Researcher: The target is an Apea-like HEPN domain-containing protein from Bacteroidota, possibly just one domain of it.

Target sequence: MSFRSLNKKYDFLDNTRIILDFKFDPIKAYLDSSEGMIITQEKELDAKYDKWNKEHGQNPEIPSAFDIYEMEILNSSEFPNILNQSIYLTVYSTFEKEFFELCEWCRKAENLKIGPKDIKEQGYIGQCRKYIIKVLNVNLDTLNEKWTEIKKYQLIRNSIAHNNGMINSPKDDILKFIEKSSGISFEIEKSCIKIESIDFLKTMIDKLTDFLSETAEKIMTEKNKACT

Starting binder: SKALAAAIAEVNQVLMVMPPSDSDRAFLRELKSLLEQEVAAGGSPEEEDMKEIIAIIDALLAGGLSDDDIDELGRRLNEVKKRQ

Predicted starting complex, target first:
């Protein structure tokens, strides 16, 4: 009895979470390492500041610790956001690639010539979702709330990639999303996103993984049922 | 090991949906390299399973597989999966 005849056609989609976890694992490890680096740098700066104050703080003829370290303090206060916005783009790109790969596995399983790139739709992830719904005939309605959340991550990605982290005239739905999320804030005066904690990125990875894994499960369930 | 689990998953997907794309081949090479490093480091109770998966990956990368070849690789994969 052949390997492929013993398995249902779409049973290979059961592996989706294992592969996603493997591909995101280096990014999660890097997040922990980057946080440690920033903490160490802050401690070193604090030690320099305190040493200067102890040695010179009572002498009005010598610059204060603030005068000496002002620029280093200002620069280092931005490091979490700079680093986290860069890692955000890597997380989002990994998600995009894996969503496309999910569609490609299905295209090959159906022996189809048309892929997600052939779908007329705004944005790469929109093409992938429309491909699953319209070409593969899979109902994704149970994932609509998660999809709305994915679209918030897309809006933030576009802000970081194309608008220096700014959202001009943000609508209430994105502001509420940011407010409810840990590790991210919106500075109204500058109209910009601040990703202050790796917790936001870890949550993002988990939600993107859940969305793709549940999409794969829905495809597997519906397509395997149709083959009986 | 995480590399072994991912390699089993990827090999399973490739065997079900032949042939591997360029992206699939690149990922298989990455997984093979990681497994080779773990085998070289020694001491893993999974070492023989890692070697078996490396051999299956080599066969997939070489190409020219008949349907009978794919079925045999699938049987070998299933024996590794049973031990996991």
């Amino acid at each position: 009895m052949s390997f492929r005849s013993l398995n249902k056609k779409y049973d290979f989609l059961d592996n989706t979470r294992i592969i996603l976890d493997f591909k995101f694992d280096p990014i999660k490890a890097y997040l922990d390492s980057s946080e440690g680096m920033i903490i160490t740098q802050e401690k070193e700066l604090d030690a320099k500041y305190d040493k200067w104050n102890k040695e010179h703080g009572q002498n009005p003829e010598i610059p204060s610790a603030f005068d000496i370290y002002e620029m280093e303090i200002l620069n280092s206060s931005e490091f979490p956001n700079i680093l986290n916005q860069s890692i955000y783009l890597t997380v989002y790109s990994t998600f995009e690639k894996e969503f496309f790969e999910l569609c490609e596995w299905c295209r090959k399983a159906e022996n189809l010539k048309i892929g997600p790139k052939d779908i007329k739709e705004q944005g790469y992830i929109g093409q992938c979702r429309k491909y699953i719904i319209k070409v593969l005939n899979v109902n994704l309605d149970t994932l609509n709330e998660k999809w709305t959340e994915i679209k918030k991550y897309q809006l933030i990605r576009n802000s970081i990639a194309h608008n220096n982290g700014m959202i001009n005239s943000p609508k209430d739905d994105i502001l509420k999303f940011i407010e409810k999320s840990s590790g991210i804030s919106f500075e109204i005066e500058k109209s910009c996103i601040k990703i202050e904690s790796i917790d936001f990125l870890k949550t993002m990875i988990d939600k993107l993984t859940d969305f793709l894994s549940e999409t794969a499960e829905k495809i597997m369930t519906e397509k395997n049922k149709a083959c009986t | 090991s995480k590399a072994l689990a991912a390699a089993i998953a990827e090999v399973n997907q490739v065997l079900m949906v032949m042939p591997p794309s360029d992206s699939d081949r690149a990922f298989l090479r990455e997984l093979k390299s990681l497994l080779e490093q773990e085998v070289a480091a020694g001491g893993s109770p999974e070492e023989e399973d890692m070697k078996e998966i490396i051999a299956i990956i080599d066969a997939l990368l070489a190409g020219g597989l008949s349907d009978d070849d794919i079925d045999e690789l699938g049987r070998r994969l299933n024996e590794v999966k049973k031990r996991q």

Modeller: All structures and outcomes here are computed predictions, with no assay behind them.

Researcher: Binder Leu73, in helix 4, has no lasting target contact. True or false: Leu73Asn is predicted to bind less well than the starting design, our reference.

Modeller: True, far less well. The mutant cannot be docked reliably. Contacts don't explain this, though leucine may support the binder's own fold.

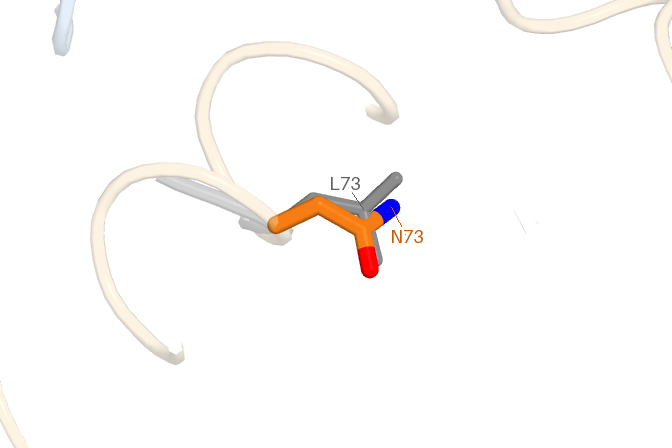
Leu73Asn overlaid on the reference pose, old side chain gray and new orange, with no target residues (otherwise blue) near enough to draw. Here and below, any dashes link polar atoms that lie close in one sampled model; the text goes by what most predictions agree on, which may be fewer bonds.

Researcher: Binder Glu10, in helix 1, grazes target Ile19 and Trp105. How does Glu10Pro fare?

Modeller: Far worse, with no dependable binding mode predicted. Proline lacks a backbone NH and probably disrupts the helix.

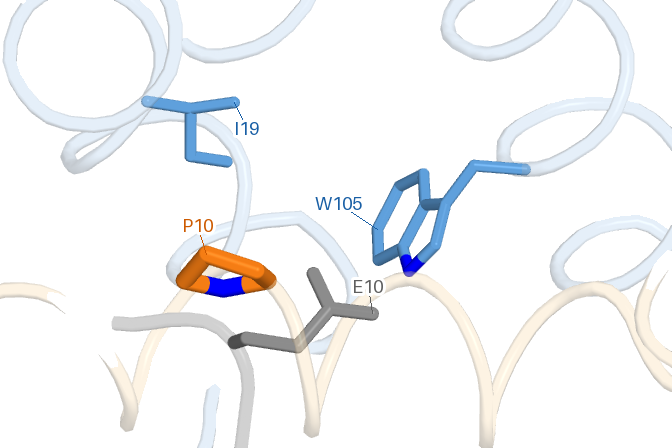
Glu10Pro with target Ile19 and Trp105.

Researcher: In helix 1, binder Lys2 forms a salt bridge with target Asp25, and Ala3 brushes target Phe22. Which binds more tightly, Lys2His+Ala3Arg or the reference?

Modeller: The reference, by a wide predicted margin. The mutant's placement is uncertain. Mostly neutral histidine could forfeit the salt bridge, but either mutation may be responsible.

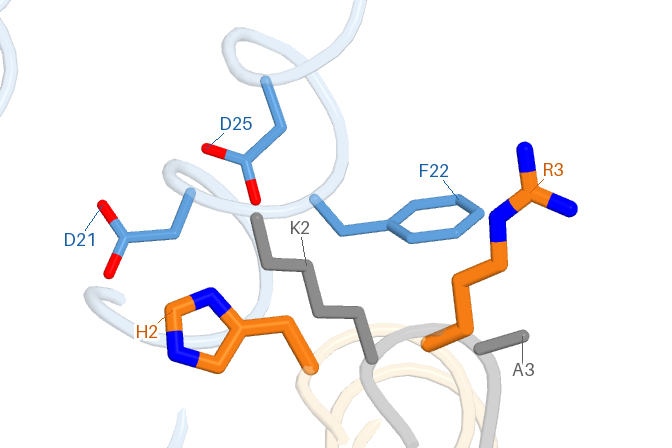
Lys2His+Ala3Arg with target Asp21, Phe22 and Asp25.

Researcher: Is Ala3Pro, at that same light contact, a stronger binder?

Modeller: No, it is predicted to be equivalent, so alanine stays. Proline rests against target Phe22, and is probably tolerated because a helix's first turn doesn't need its backbone NH.

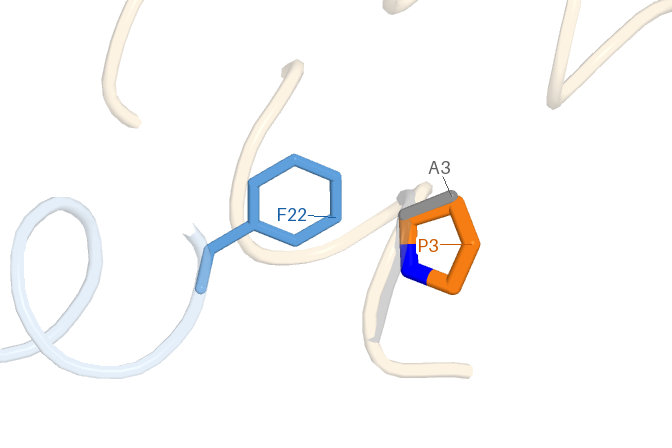
Ala3Pro with target Phe22.

Researcher: Binder Met16, in helix 1, nestles among target Phe3, Arg4, Asn7 and Phe12. Could Lys2Arg+Met16Arg, which also alters the Asp25 partner, weaken the interaction?

Modeller: Yes, it likely weakens it greatly. No convincing complex emerges. Position 2 stays positive, so I suspect the charge among aromatic rings at 16, but neither mutation is isolated.

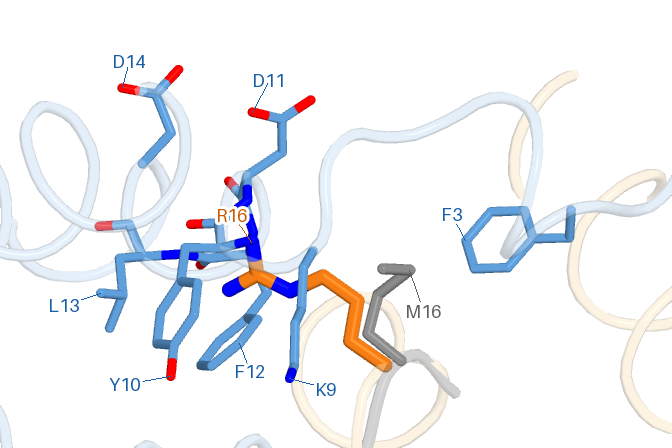
Met16Arg overlaid on the reference pose, with target Phe3 and Lys9 through Asp14.

Researcher: Binder Ser23, in helix 2, hydrogen-bonds to target Glu101, while Ala3 only skims Phe22. Your call on Ala3Phe+Ser23Lys: keep, cut or indifferent?

Modeller: Cut; predicted binding worsens sharply, and docking becomes unreliable. Both side chains grow, so either could crowd the interface.

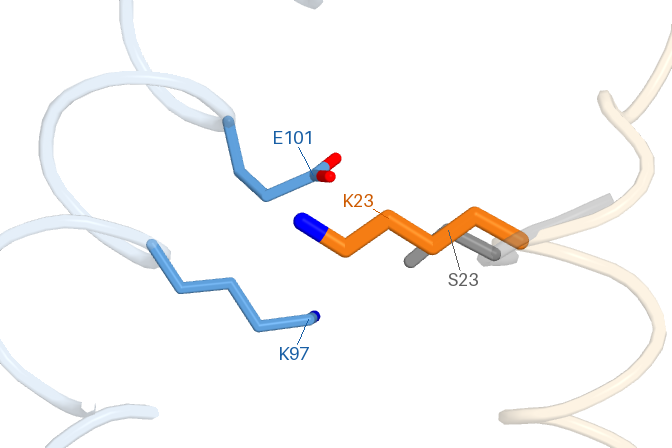
Ser23Lys overlaid on the reference pose, with target Lys97 and Glu101.

Researcher: Binder Val17, in a loop, lies against target Phe12, Trp105, Lys108 and Ala109. True or false: Val17Gln binds less well.

Modeller: True, according to the prediction. Glutamine keeps those neighbours and adds hydrogen bonds with Lys108 and Ala109, but binder Met16 loses contact with target Arg4. This largely nonpolar site seems to prefer a compact hydrophobic residue.

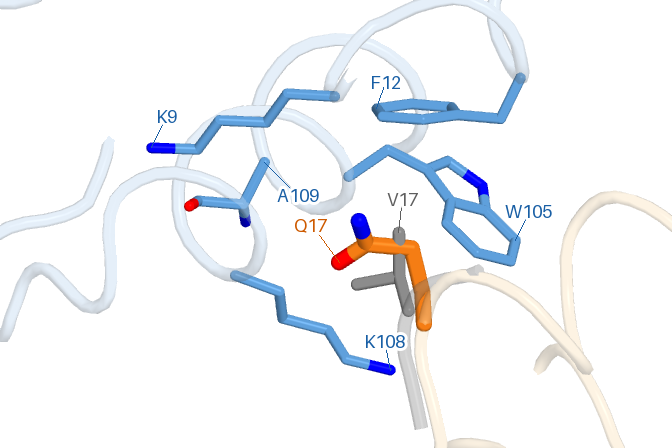
Val17Gln with target Lys9, Phe12, Trp105, Lys108 and Ala109.

Researcher: How does Lys2Thr fare, replacing the binder lysine paired with target Asp25?

Modeller: Worse, as modelled. Threonine touches target Phe22 instead, and binder Leu15 and Met16 lose target Phe3. The salt bridge may help hold helix 1 in position.

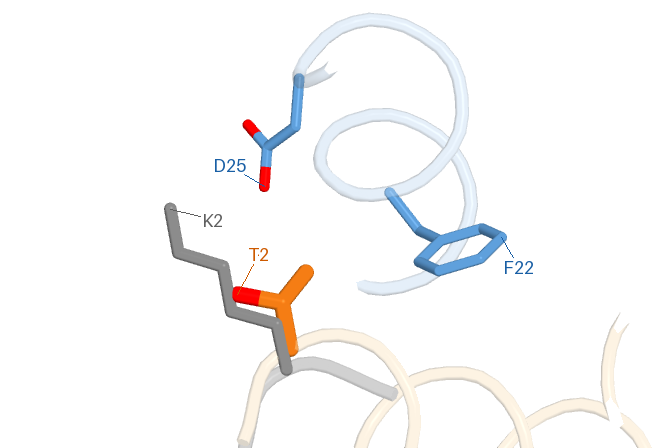
Lys2Thr with target Phe22 and Asp25.

Researcher: Binder Phe27, in helix 2, leans on target Phe22 and Lys23. Which binds more tightly, Phe27Tyr or the reference?

Modeller: The reference is predicted to, by far. Tyrosine keeps Lys23 but loses Phe22, which binder Lys2 and Ala3 now touch. Its hydroxyl may fit poorly in a greasy site.

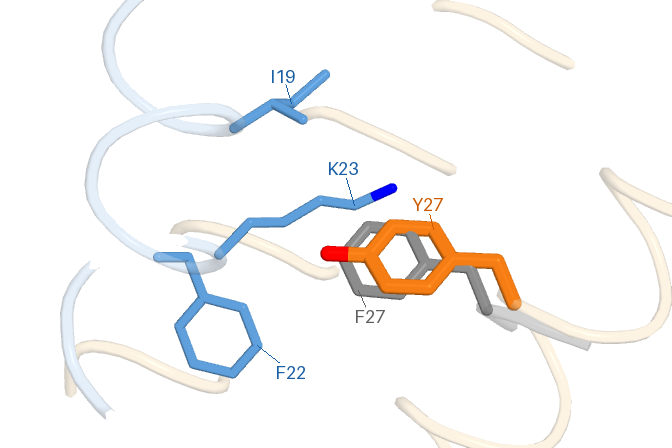
Phe27Tyr with target Ile19, Phe22 and Lys23.

Researcher: Is Phe27Glu, replacing that same ring, a stronger binder?

Modeller: No, predicted to be much weaker, with no trustworthy placement. Any attraction to target Lys23 apparently cannot replace the hydrophobic contact.

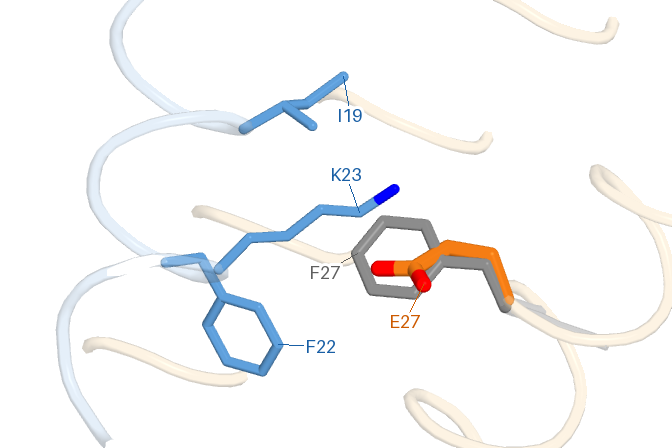
Phe27Glu overlaid on the reference pose, with target Ile19, Phe22 and Lys23.

Researcher: Back to binder Glu10, just within reach of target Ile19 and Trp105. Could Glu10Met weaken the interaction?

Modeller: Unlikely; it should strengthen it greatly, and this mutant becomes the reference. Methionine settles against Trp105, and binder Ala9's backbone gains a hydrogen bond to target Asn15. A helix-friendly, nonpolar chain probably suits the indole ring better than a carboxylate.

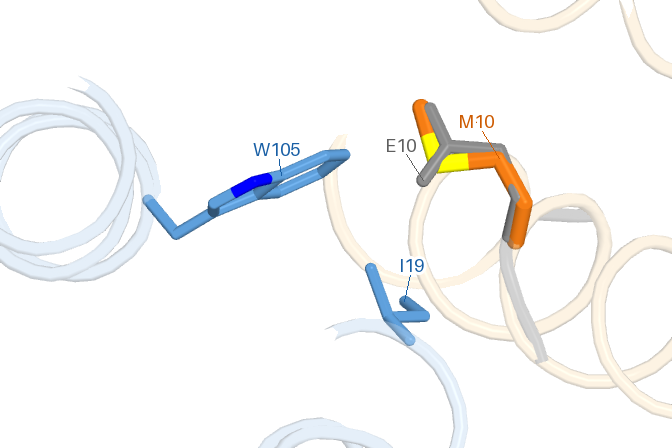
Glu10Met with target Ile19 and Trp105.

Researcher: Binder Phe27 now contacts target Ile19, Phe22 and Lys23, and binder Asp67, in helix 4, pairs with target Arg4. Your call on Phe27His+Asp67Glu?

Modeller: Cut; computed binding is far worse. Glutamate preserves the salt bridge, while histidine hydrogen-bonds to Lys23 but loses Ile19 and Phe22. That echoes the other polar replacements at 27, though histidine isn't tested alone.

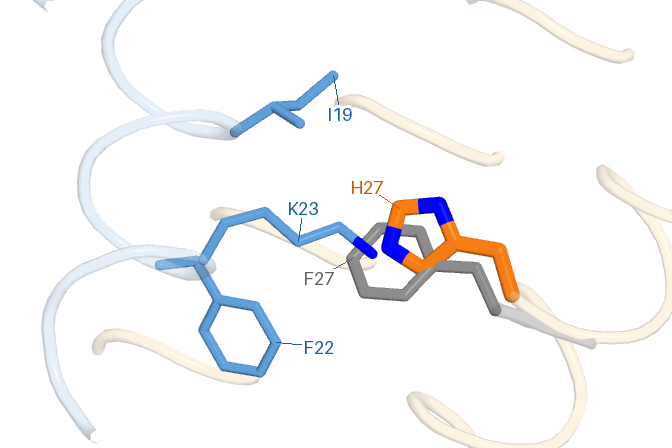
Phe27His with target Ile19, Phe22 and Lys23.

Researcher: Binder Asn12, in helix 1, hydrogen-bonds to target Asn15, while loop residue Ser66 makes no consistent contact. True or false: Asn12Phe+Ser66Asp binds less well.

Modeller: False; it is predicted to bind better and becomes the reference. The new ring meets target Phe3, Asn7, Asp11 and Phe12, although binder Ala9 loses target Ile18 and its hydrogen bond to Asn15. Asp66 stays off the interface. Aromatic packing is a plausible cause, but the two mutations aren't separated.

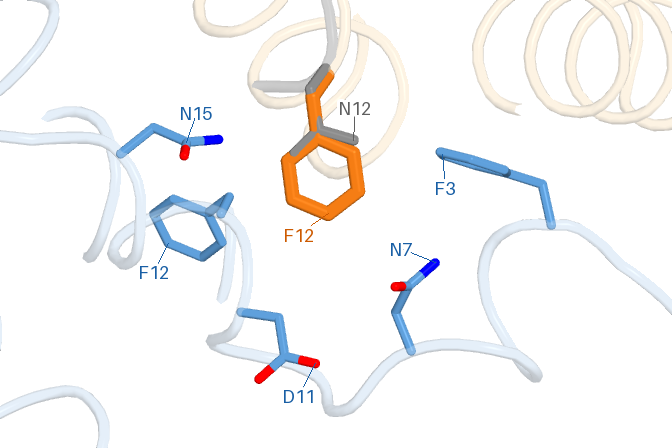
Asn12Phe with target Phe3, Asn7, Asp11, Phe12 and Asn15.

Researcher: Binder Asp24, in helix 2, touches target Trp105 and pairs with Lys108, close to the like-charged Glu101. Binder Ile70, in helix 4, grazes target Phe3 and Arg4. How does Asp24Leu+Ile70Arg fare?

Modeller: Far worse, in the prediction. Leucine keeps Trp105 but gives up the salt bridge, and arginine puts positive charge beside Arg4. Either could outweigh the relief of repulsion from Glu101.

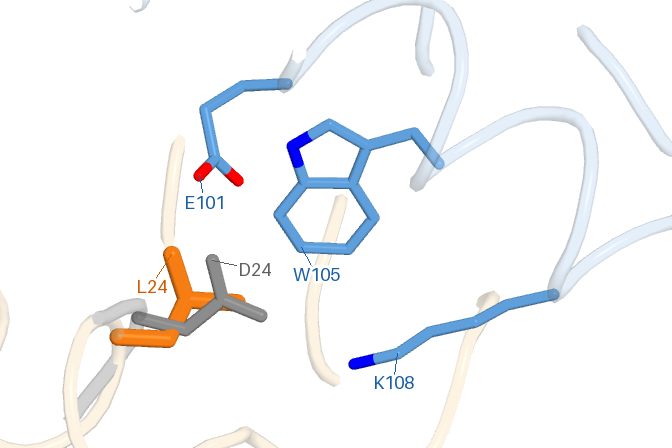
Asp24Leu with target Glu101, Trp105 and Lys108.

Researcher: Binder Ala9, in helix 1, sits against target Asn15 and Ile19, and Val17 occupies its site by Trp105. Which binds more tightly, Ala9Gln+Val17Glu or the reference?

Modeller: The reference is expected to. Glutamine adds hydrogen bonds to the target backbone at Phe12 and Asp14. Glutamate's backbone bonds to Lys108, but binder Leu15 loses its bond to target Arg4. Polarity at 17 may again be costly, though position 9 could contribute.

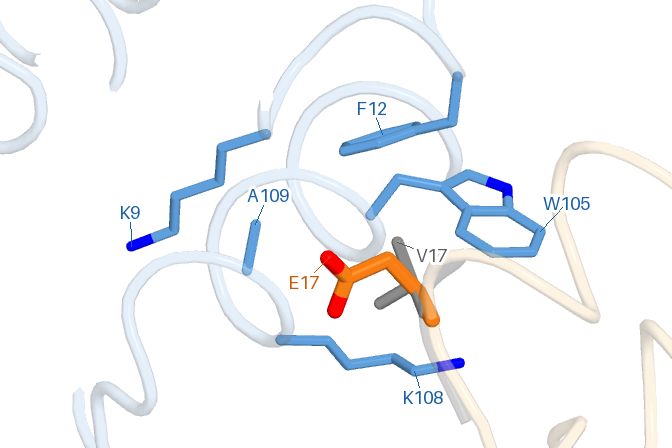
Val17Glu with target Lys9, Phe12, Trp105, Lys108 and Ala109.

Researcher: Binder Met10 lies on target Trp105, and Ile53, in helix 3, has no regular target contact. Is Met10Phe+Ile53Leu a stronger binder?

Modeller: No, equivalent as modelled, so the reference stands. Phenylalanine touches both Ile19 and Trp105, while leucine stays off the interface. Position 10 seems to accept either large hydrophobic residue.

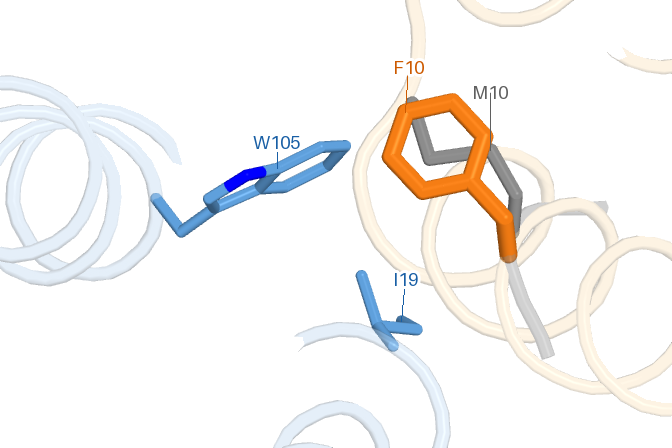
Met10Phe with target Ile19 and Trp105.

Researcher: Binder Leu15, in helix 1, contacts target Phe3, and its backbone hydrogen-bonds to Arg4. Ala9 still faces target Asn15 and Ile19. Could Ala9Lys+Leu15Lys weaken the interaction?

Modeller: Yes, it likely weakens it severely. The binder finds no credible position. Both mutations put charge against nonpolar surface, so either could be at fault.

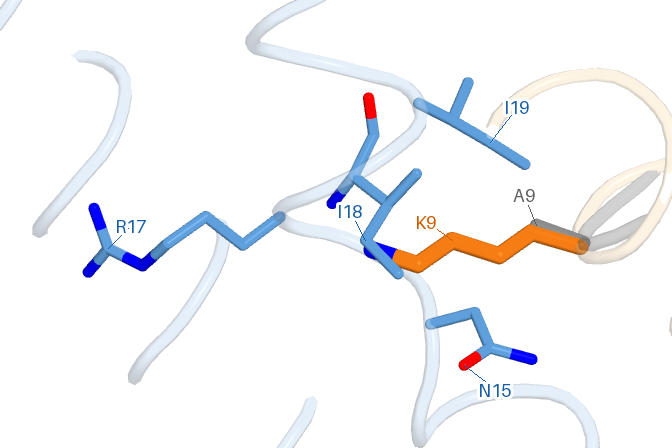
Ala9Lys overlaid on the reference pose, with target Asn15, Arg17, Ile18 and Ile19.

Researcher: And your call on Leu15Lys alone, at that Phe3 contact?

Modeller: Cut; predicted binding falls steeply with just this mutation. Lysine makes no persistent target contact, and binder Asp71 loses its hydrogen bond to the Phe3 backbone. Phe3 probably needs a nonpolar partner, and neighbouring Arg4 may repel lysine.

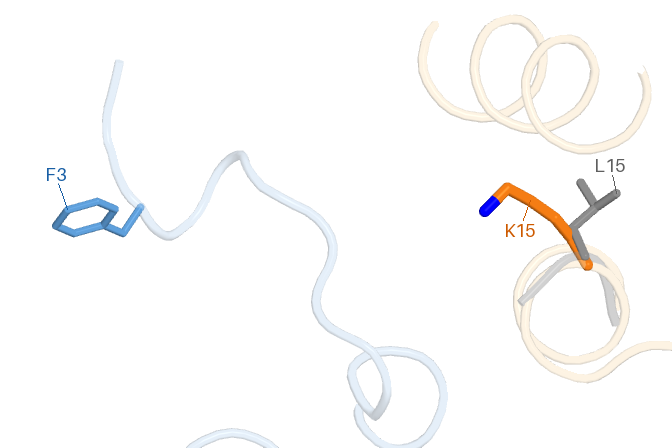
Leu15Lys with target Phe3.

Researcher: Which design is best overall?

Modeller: The one carrying Glu10Met+Asn12Phe+Ser66Asp. It has a confidently modelled interface and is predicted to bind far better than the start.

Final binder: SKALAAAIAMVFQVLMVMPPSDSDRAFLRELKSLLEQEVAAGGSPEEEDMKEIIAIIDALLAGGLDDDDIDELGRRLNEVKKRQ

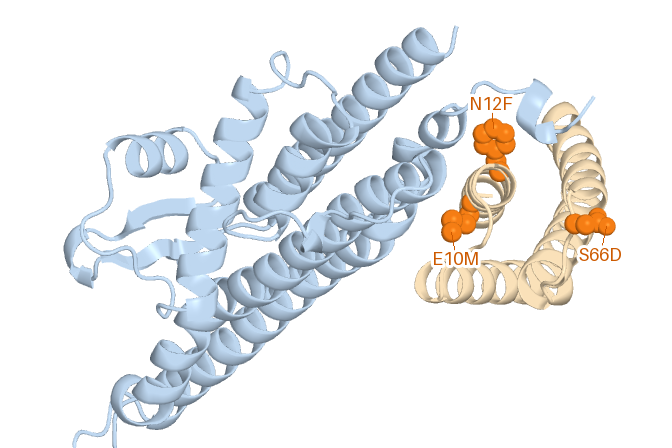
The final complex, target pale blue and binder pale orange, with side chains changed from the start as orange spheres.

Researcher: What does this target want from a binder?

Modeller: The predictions favor hydrophobic cover for its aromatic residues. Binder Met10, or perhaps phenylalanine, meets target Trp105, with compact Val17 alongside. Binder Phe12, Leu15 and Met16 gather around target Phe3. Binder Phe27 covers target Phe22 together with Ala6, Leu31 and Leu34, though those three are never varied.

Around these, the favored design keeps salt bridges from binder Lys2 to target Asp25 and from binder Asp24 to target Lys108, the latter changed only in a double mutant. The predictions argue against polar or charged residues at binder positions 15, 17 and 27, even when they add hydrogen bonds, against proline in the middle of helix 1, and against asparagine in place of Leu73, despite its lack of target contact.